Engineer: The target is a bacterial polymerase beta nucleotidyltransferase domain-containing protein.

Target sequence: MRFLSTFEPITHLTLNTALKRGQRLQSFFRKQRVDLVFLHGSLAKDALKPLSDVDIAVLFTTDDYDYKKISEISSKLSKVLNREDIDLAILNHASPLLWMQILCNSKILYCRSQKALKQFRLRAIQKYLATKHLRDTFHHYMEESILRG

Starting minibinder: MDDDLPFTLETAKALLKFLEEIVEEYGEDGKFVLDKLRNPDGTPITMTIDQVKILIEDVKELIEELEEEQ

Predicted structure:
């Protein structure tokens, strides 16, 4: 008998499988008023280990969400991906570090529109530039641009 | 909140210049290392030049939108 595992609920989840199964959630995410859903962490690198959490990030269209909506999304993802270990991060109030991690190392599971994705990328770099170190560098470039104007 | 800079036409143009200089400096195969940001495993967070080019197109579109609003 060929048997994947007596622990079939801990399914080997590849990046391609996650992306394909995520396509079943288009209507669900739209109804939940979600702009973007990203796979990140080890799954986005196609290196998910069987016991690692599945790292997923969500950006809601507005800040009008609560624990119930978050729980519904987590539960739906768990069911569709056949994994109980979803680590769901909410981007709306997340740190610039997480935004840049997602910008640089993620795969798109759901995208409401290309406009939403463009706005995400612009907001991510804006948050990064607001840090003290890069903000000082950016102000330097602004001064040169204005003077050459 | 205080960390966010609103985009105006001037700041968008400055951002475009900054991103274009990254592409010139690093070339097609380079990676831009994000200052002082690290993954949990200690490796630097980096941006590929292809990712920088996507941002360049986003900023160009933003500039066009801001110019149309004037």
């Amino acid at each position: 008998m060929r048997f994947l595992s007596t622990f079939e609920p801990i399914t080997h989840l590849t990046l391609n499988t996650a992306l394909k199964r995520g396509q079943r959630l288009q209507s669900f995410f739209r109804k939940q008023r979600v702009d973007l859903v990203f796979l990140h962490g080890s799954l986005a690198k196609d290196a998910l280990k069987p016991l690692s959490d599945v790292d997923i990030a969500v950006l809601f269209t507005t800040d009008d969400y609560d624990y119930k909506k978050i729980s519904e999304i987590s539960s739906k993802l768990s069911k569709v991906l056949n994994r109980e270990d979803i680590d769901l991060a909410i981007l709306n109030h997340a740190s610039p570090l997480l935004w840049m991690q997602i910008l640089c190392n993620s795969k798109i599971l759901y995208c409401r529109s290309q406009k939403a994705l463009k706005q995400f990328r612009l907001r991510a770099i804006q948050k990064y530039l607001a840090t003290k170190h890069l903000r000082d560098t950016f102000h330097h470039y602004m001064e040169e641009s204005i003077l050459r104007g | 909140m205080d960390d966010d800079l609103p985009f105006t036409l001037e700041t968008a143009k400055a951002l475009l210049k900054f991103l274009e200089e990254i592409v010139e400096e690093y070339g097609e195969d380079g990676k831009f290392v994000l200052d002082k940001l690290r993954n949990p495993d200690g490796t630097p967070i980096t941006m590929t030049i292809d990712q920088v080019k996507i941002l360049i197109e986003d900023v160009k579109e933003l500039i066009e939108e801001l110019e149309e609003e004037q």

Analyst: Every structure and binding outcome here is a computed prediction, not a measurement.

Engineer: The first round makes p.Met47Glu and p.Asp58Glu in the binder. Met47, on strand 2, rests against target Leu103 and Cys104. Asp58, on helix 2, touches target Lys118 and Leu122 and forms a salt bridge with Arg121. What happens?

Analyst: The variant ranks far worse, so the starting design remains the reference, the design each round builds on. No reliable pose emerges. Putting a charge against a hydrophobic patch is probably costly, though lengthening the acid at 58 could also matter.

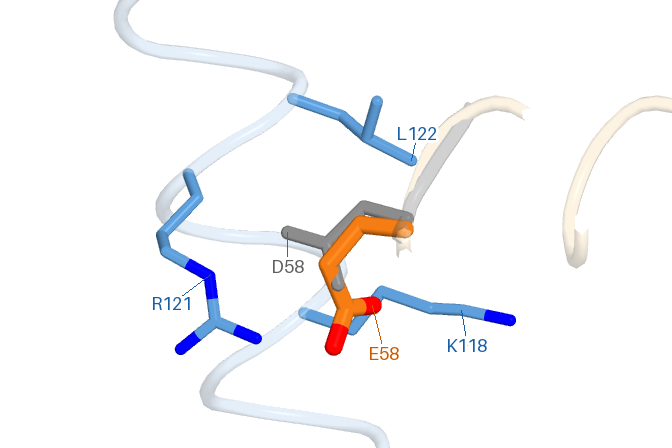
Binder p.Asp58Glu, laid onto the earlier pose near target Lys118, Arg121 and Leu122, with the old side chain gray, the new one orange and target residues blue. The close-ups each come from a single predicted structure, whose polar contacts are dashed; the discussion ignores those that don't recur across predictions.

Engineer: What about p.Leu5Asn and p.Leu34Lys, both in loops? Leu5 makes a backbone hydrogen bond to target Gln126, and Leu34 lies against target Met100 and Tyr128.

Analyst: Predicted binding is reduced, and both are dropped. Neither new residue keeps a steady contact. The pose shifts, and binder Pro6 reaches target Gln126, but binder Asp35 loses its hydrogen bond to target Tyr128. Lysine likely suits that nonpolar surface poorly.

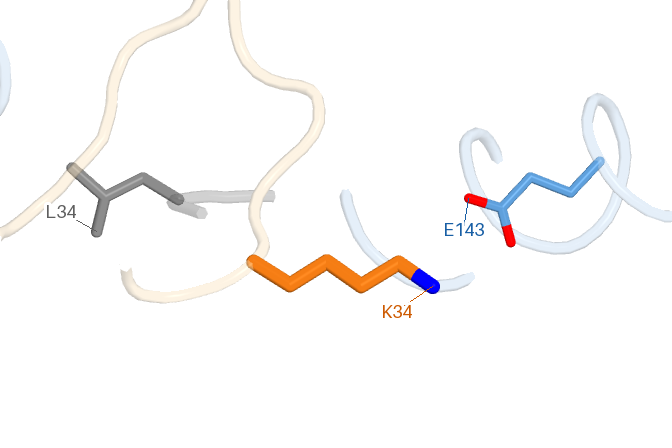
Binder p.Leu34Lys with target Glu143, the old binder laid onto the new pose.

Engineer: Next are p.Pro6Leu and p.Ile54Tyr. Loop residue Pro6 grazes target Gln126, while Ile54 on helix 2 leans on target Arg121.

Analyst: This pair ranks far lower and is discarded. Without a dependable pose, I can only suggest that tyrosine is too bulky or that losing proline loosens the loop.

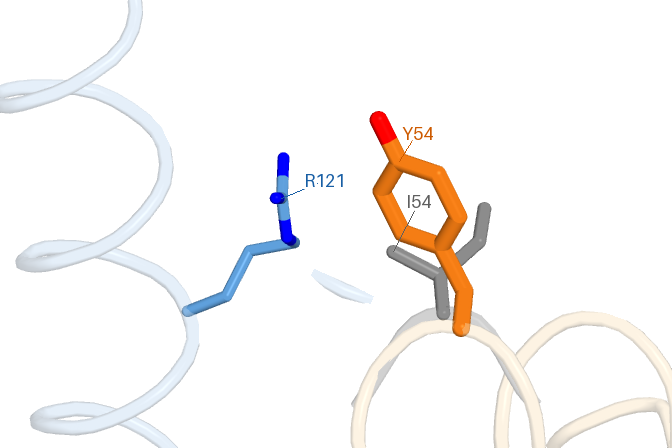
Binder p.Ile54Tyr with target Arg121.

Engineer: And p.Leu55Met with p.Val59Ile, on helix 2? Leu55 contacts target Arg121, and Val59 just brushes target Leu122.

Analyst: They are predicted to be strongly deleterious, so the reference stands. Met55 reaches target Leu103, Arg121 and Ile125, and Ile59 settles against target Leu122. These added contacts do not explain the drop.

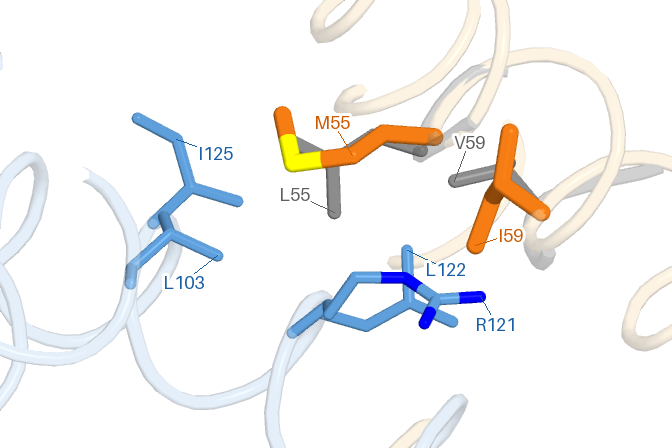
Binder p.Leu55Met and p.Val59Ile with target Leu103, Arg121, Leu122 and Ile125.

Engineer: Further along that helix come p.Glu61Arg and p.Leu62Met. Glu61 forms a salt bridge with target Lys118, and Leu62 meets target Leu122.

Analyst: Predicted binding is greatly reduced, and neither is kept. The binder's placement becomes uncertain. Arginine presumably turns attraction to target Lys118 into repulsion, although methionine's effect cannot be separated out.

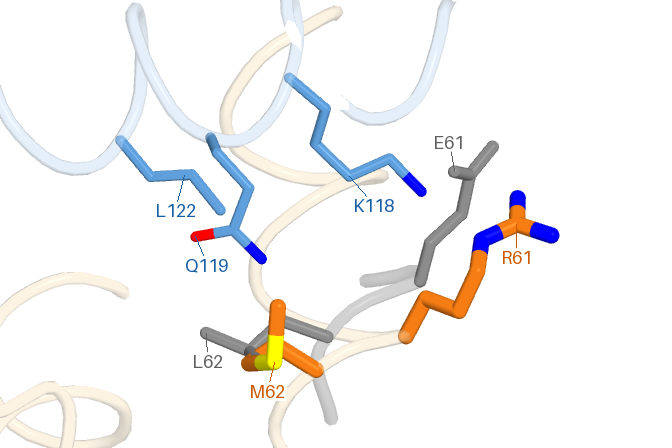
Binder p.Glu61Arg and p.Leu62Met with target Lys118, Gln119 and Leu122.

Engineer: How do the loop mutations p.Phe7Tyr and p.Pro40Glu fare? Phe7 sits against target Leu122 and Gln126, and Pro40 hardly reaches target Gln101.

Analyst: The design ranks better and becomes the reference. Tyr7 keeps those contacts and adds a hydrogen bond to the backbone of target Leu122, while Glu40 has no steady partner. As the pose shifts, binder Pro6 meets target Gln126 and binder Leu5 loses its bond there. Adding a hydroxyl while preserving the ring plausibly helps, but neither mutation appears alone.

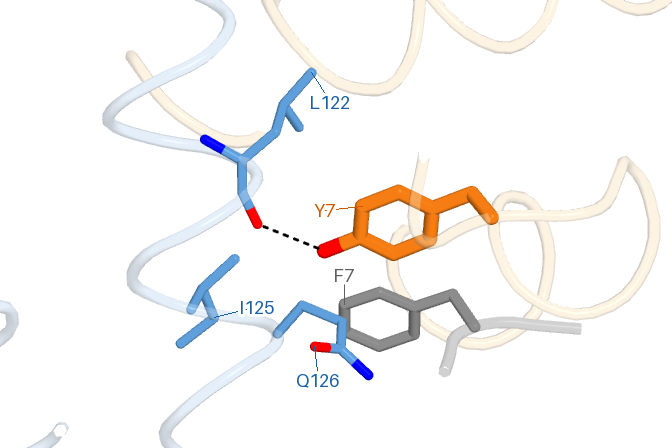
Binder p.Phe7Tyr with target Leu122, Ile125 and Gln126.

Engineer: Then come p.Pro6Asn and p.Ile54Trp. Pro6 now rests on target Gln126, and Ile54 still touches target Arg121.

Analyst: That ranks far worse and is set aside. Asn6 makes a backbone hydrogen bond to target Gln126, but Trp54 finds no lasting contact. The binder moves, and its Asp35 loses the bond to target Tyr128. Like tyrosine earlier, tryptophan may not fit where isoleucine does.

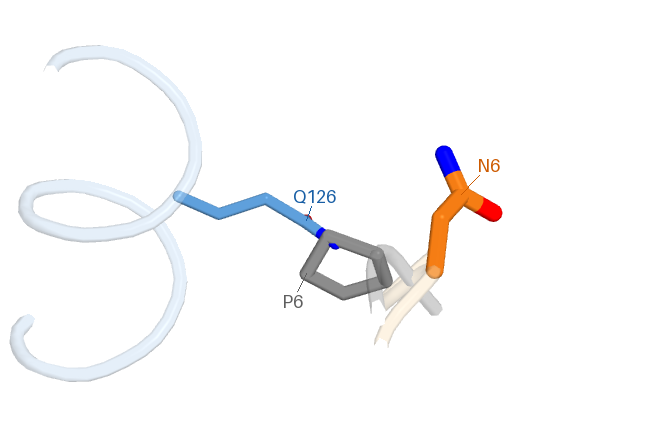
Binder p.Pro6Asn with target Gln126, the old binder laid onto the new pose.

Engineer: What of p.Asn39His and p.Glu65Trp? Loop residue Asn39 skims target Gln101, and Glu65 on helix 2 pairs with the charge of target Lys118.

Analyst: The variant ranks lower, leaving the reference in place. His39 only grazes target Gln101 and Asn105, and Trp65 holds no contact, although binder Asp2 now touches target Gln119. The lost salt bridge is a likely cost.

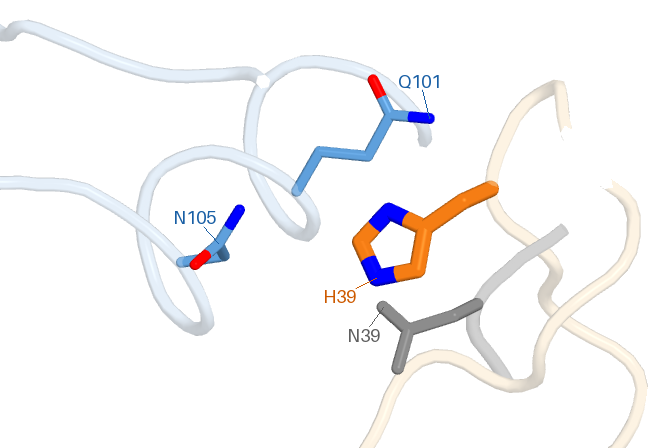
Binder p.Asn39His with target Gln101 and Asn105.

Engineer: This round has p.Met1Leu and p.Ile45Leu, both in loops. Met1 has no stable contact, while Ile45 lies against target Gln101 and Cys104.

Analyst: Predicted binding is improved, and both enter the reference. Leu1 touches target Leu59 and Arg123 and shares a backbone hydrogen bond with target Thr61. Leu45 adds target Met100 to its contacts. Binder Arg38 and Asn39 gain hydrogen bonds to target Gln101 and Asn105 respectively, though binder Glu40 approaches the similarly charged target Asp55. Leucine's different branching may seat the loop better, or the newly engaged terminus may be responsible.

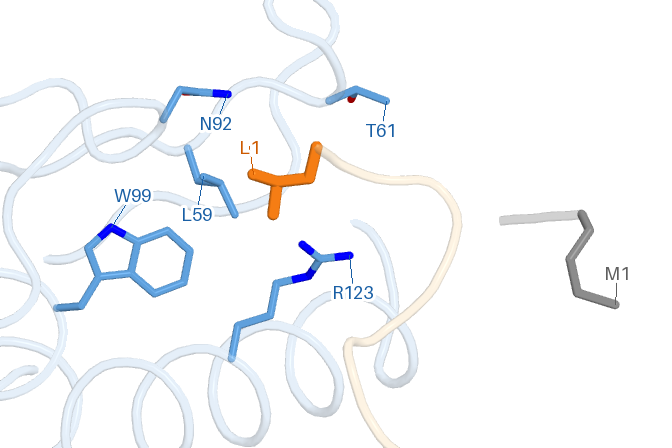
Binder p.Met1Leu with target Leu59, Thr61 and Arg123, the old binder laid onto the new pose.

Engineer: What follows from p.Glu10Tyr and p.Leu55Pro? Glu10 on helix 1 has no regular target partner, and Leu55 now contacts target Arg121 and Ile125.

Analyst: The pair is predicted to be strongly deleterious and is dropped. Tyr10 stays unengaged, and Pro55 retains only target Ile125. The pose shifts, giving binder Tyr7 new hydrogen bonds but stripping contacts from binder Leu5. Proline lacks a backbone amide hydrogen and probably distorts helix 2.

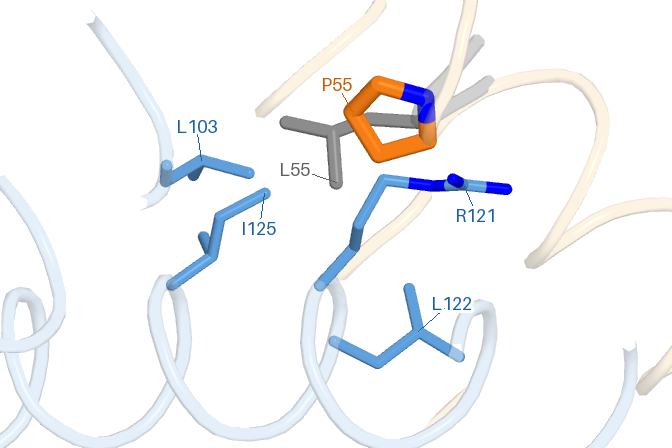
Binder p.Leu55Pro with target Leu103, Arg121, Leu122 and Ile125.

Engineer: And p.Tyr7Ala with p.Leu55Gln? Tyr7 hydrogen-bonds to target Leu122 and lies against it and Gln126. Leu55 touches target Arg121 and Ile125.

Analyst: The result ranks far below the reference, which stays. There is no trustworthy pose. Alanine removes both ring and hydroxyl, and glutamine makes a hydrophobic contact polar, so either could be damaging.

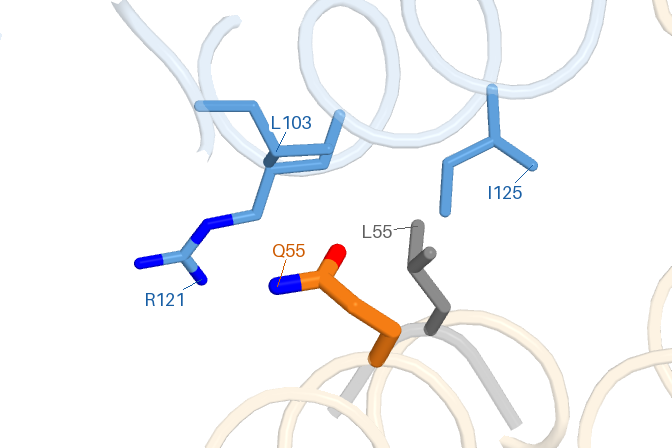
Binder p.Leu55Gln with target Leu103, Arg121 and Ile125.

Engineer: Next are p.Phe32His and p.Glu65Leu. Phe32 on strand 1 brushes target Tyr128, and Glu65 has its salt bridge with target Lys118.

Analyst: Predicted binding is sharply reduced, so neither carries forward. The binder cannot be placed reliably. Leucine, like tryptophan before it, cannot form that salt bridge, which may explain part of the loss. The more polar histidine might also disturb packing around the strand.

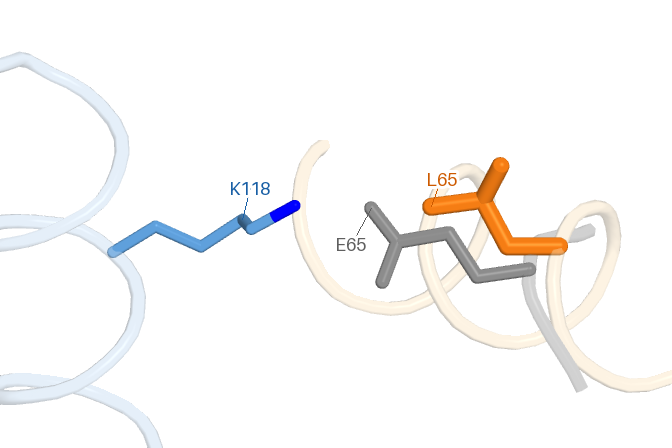
Binder p.Glu65Leu with target Lys118, the variant laid onto the earlier pose.

Engineer: How about p.Leu34Tyr and p.Ile54Asn? Leu34 nestles against target Met100 and Tyr128, and Ile54 against target Arg121.

Analyst: They rank far worse together and are discarded. No convincing pose appears. Tyrosine may crowd position 34, while asparagine gives up the nonpolar surface that seems to suit the hydrocarbon stem of target Arg121.

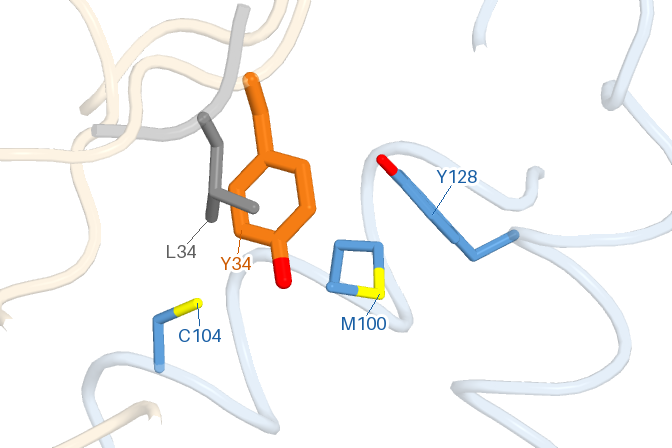
Binder p.Leu34Tyr with target Met100, Cys104 and Tyr128.

Engineer: Now take p.Asp3Ala and p.Leu37Met, in the loops. Asp3 has no consistent contact, and Leu37 touches target Leu97, Met100 and Tyr128.

Analyst: These are predicted to be beneficial, giving a new reference. Met37 keeps those contacts and extends to target Pro96, while Ala3 meets target Lys127. In the shifted pose, binder Leu5 trades its packing for a backbone hydrogen bond to target Gln126. Flexible methionine may fill the hydrophobic patch more fully, though alanine could contribute too.

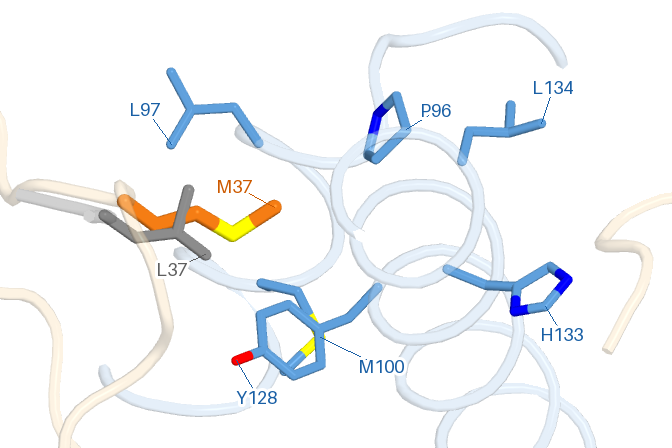
Binder p.Leu37Met with target Pro96, Leu97, Met100 and Tyr128.

Engineer: What do p.Phe18Arg and p.Leu45Phe do? Phe18 on helix 1 rests on target Leu129, and Leu45 contacts target Met100, Gln101 and Cys104.

Analyst: The design ranks much lower and is not kept. Arg18 has no steady partner, and Phe45 exchanges target Cys104 for Leu97. Binder Asp35 gains a salt bridge with target Lys132, but binder Met37 leaves target Pro96, and binder Arg38 loses its bond to target Gln101. The ring may displace the loop, and arginine is probably a poor match for target Leu129.

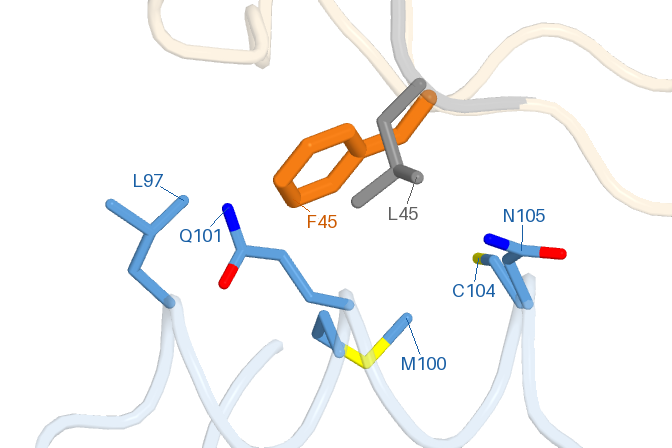
Binder p.Leu45Phe with target Leu97, Met100, Gln101 and Cys104.

Engineer: Then there are p.Tyr26Val and p.Leu55Ile. Tyr26 on helix 1 makes no persistent target contact, and Leu55 lies against target Arg121 and Ile125.

Analyst: Predicted binding is essentially unchanged, and the reference holds. Val26 is also unengaged, and Ile55 keeps only target Arg121. Given the methionine, proline and glutamine variants, this position seems to prefer a branched hydrophobic side chain of leucine's size.

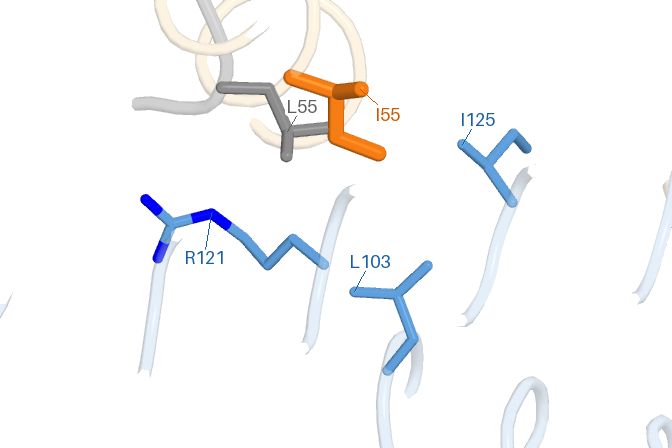
Binder p.Leu55Ile with target Leu103, Arg121 and Ile125.

Engineer: And the loop mutations p.Asp35Glu and p.Asn39Asp? Asp35 has backbone hydrogen bonds to target Tyr128 and Arg135, touches Tyr128 and Lys132, and forms a salt bridge with Arg135. Asn39 hydrogen-bonds to target Asn105.

Analyst: The pair is predicted to be about neutral and is not adopted. Glu35 keeps only the bond to target Tyr128 and nears the negative target Asp136. Asp39 retains its bond to target Asn105, and both it and binder Asp41 form salt bridges with target Lys45. Gains and losses may cancel.

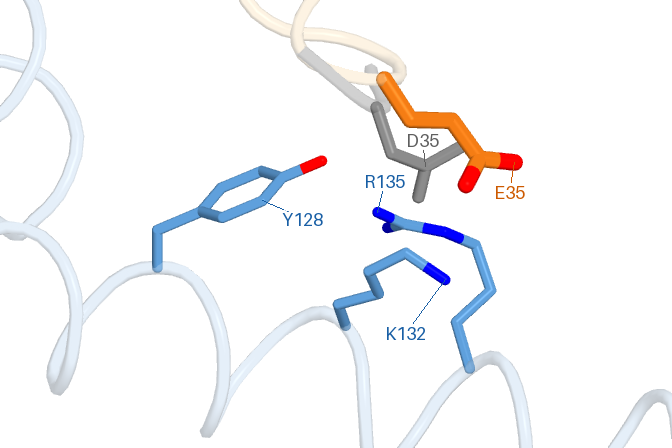
Binder p.Asp35Glu with target Tyr128, Lys132 and Arg135.

Engineer: Which design is best overall?

Analyst: The reference from round 14, carrying p.Met1Leu, p.Asp3Ala, p.Phe7Tyr, p.Leu37Met, p.Pro40Glu and p.Ile45Leu. It ranks far higher than the start, and its interface is predicted with confidence.

Final sequence: LDADLPYTLETAKALLKFLEEIVEEYGEDGKFVLDKMRNEDGTPLTMTIDQVKILIEDVKELIEELEEEQ

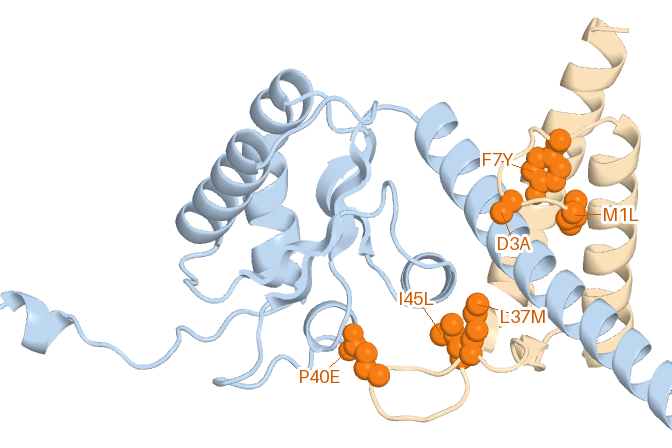
The final complex, with the target pale blue, the binder pale orange and side chains that differ from the start as orange spheres.

Engineer: So what does this target want from a binder?

Analyst: Because the mutations come in pairs, individual preferences are inferred. The predictions favor nonaromatic hydrophobic side chains over target Pro96, Leu97, Met100, Leu103, Cys104 and Tyr128, supplied by binder Leu34, Met37, Leu45 and Met47. Rings suit other sites, with binder Tyr7 at target Leu122 and Gln126, binder Phe18 at target Leu129, and binder Phe32 at target Tyr128.

On binder helix 2, they favor branched hydrophobic residues at 54 and 55 beside target Arg121, and acids at 58, 61 and 65 to pair with target Arg121 and Lys118. They argue against neutralizing or reversing the charges facing Lys118, putting charges at binder positions 18, 34 or 47, placing large rings at 34, 45 or 54, and introducing proline into helix 2. Extra contacts alone do not ensure better predicted binding.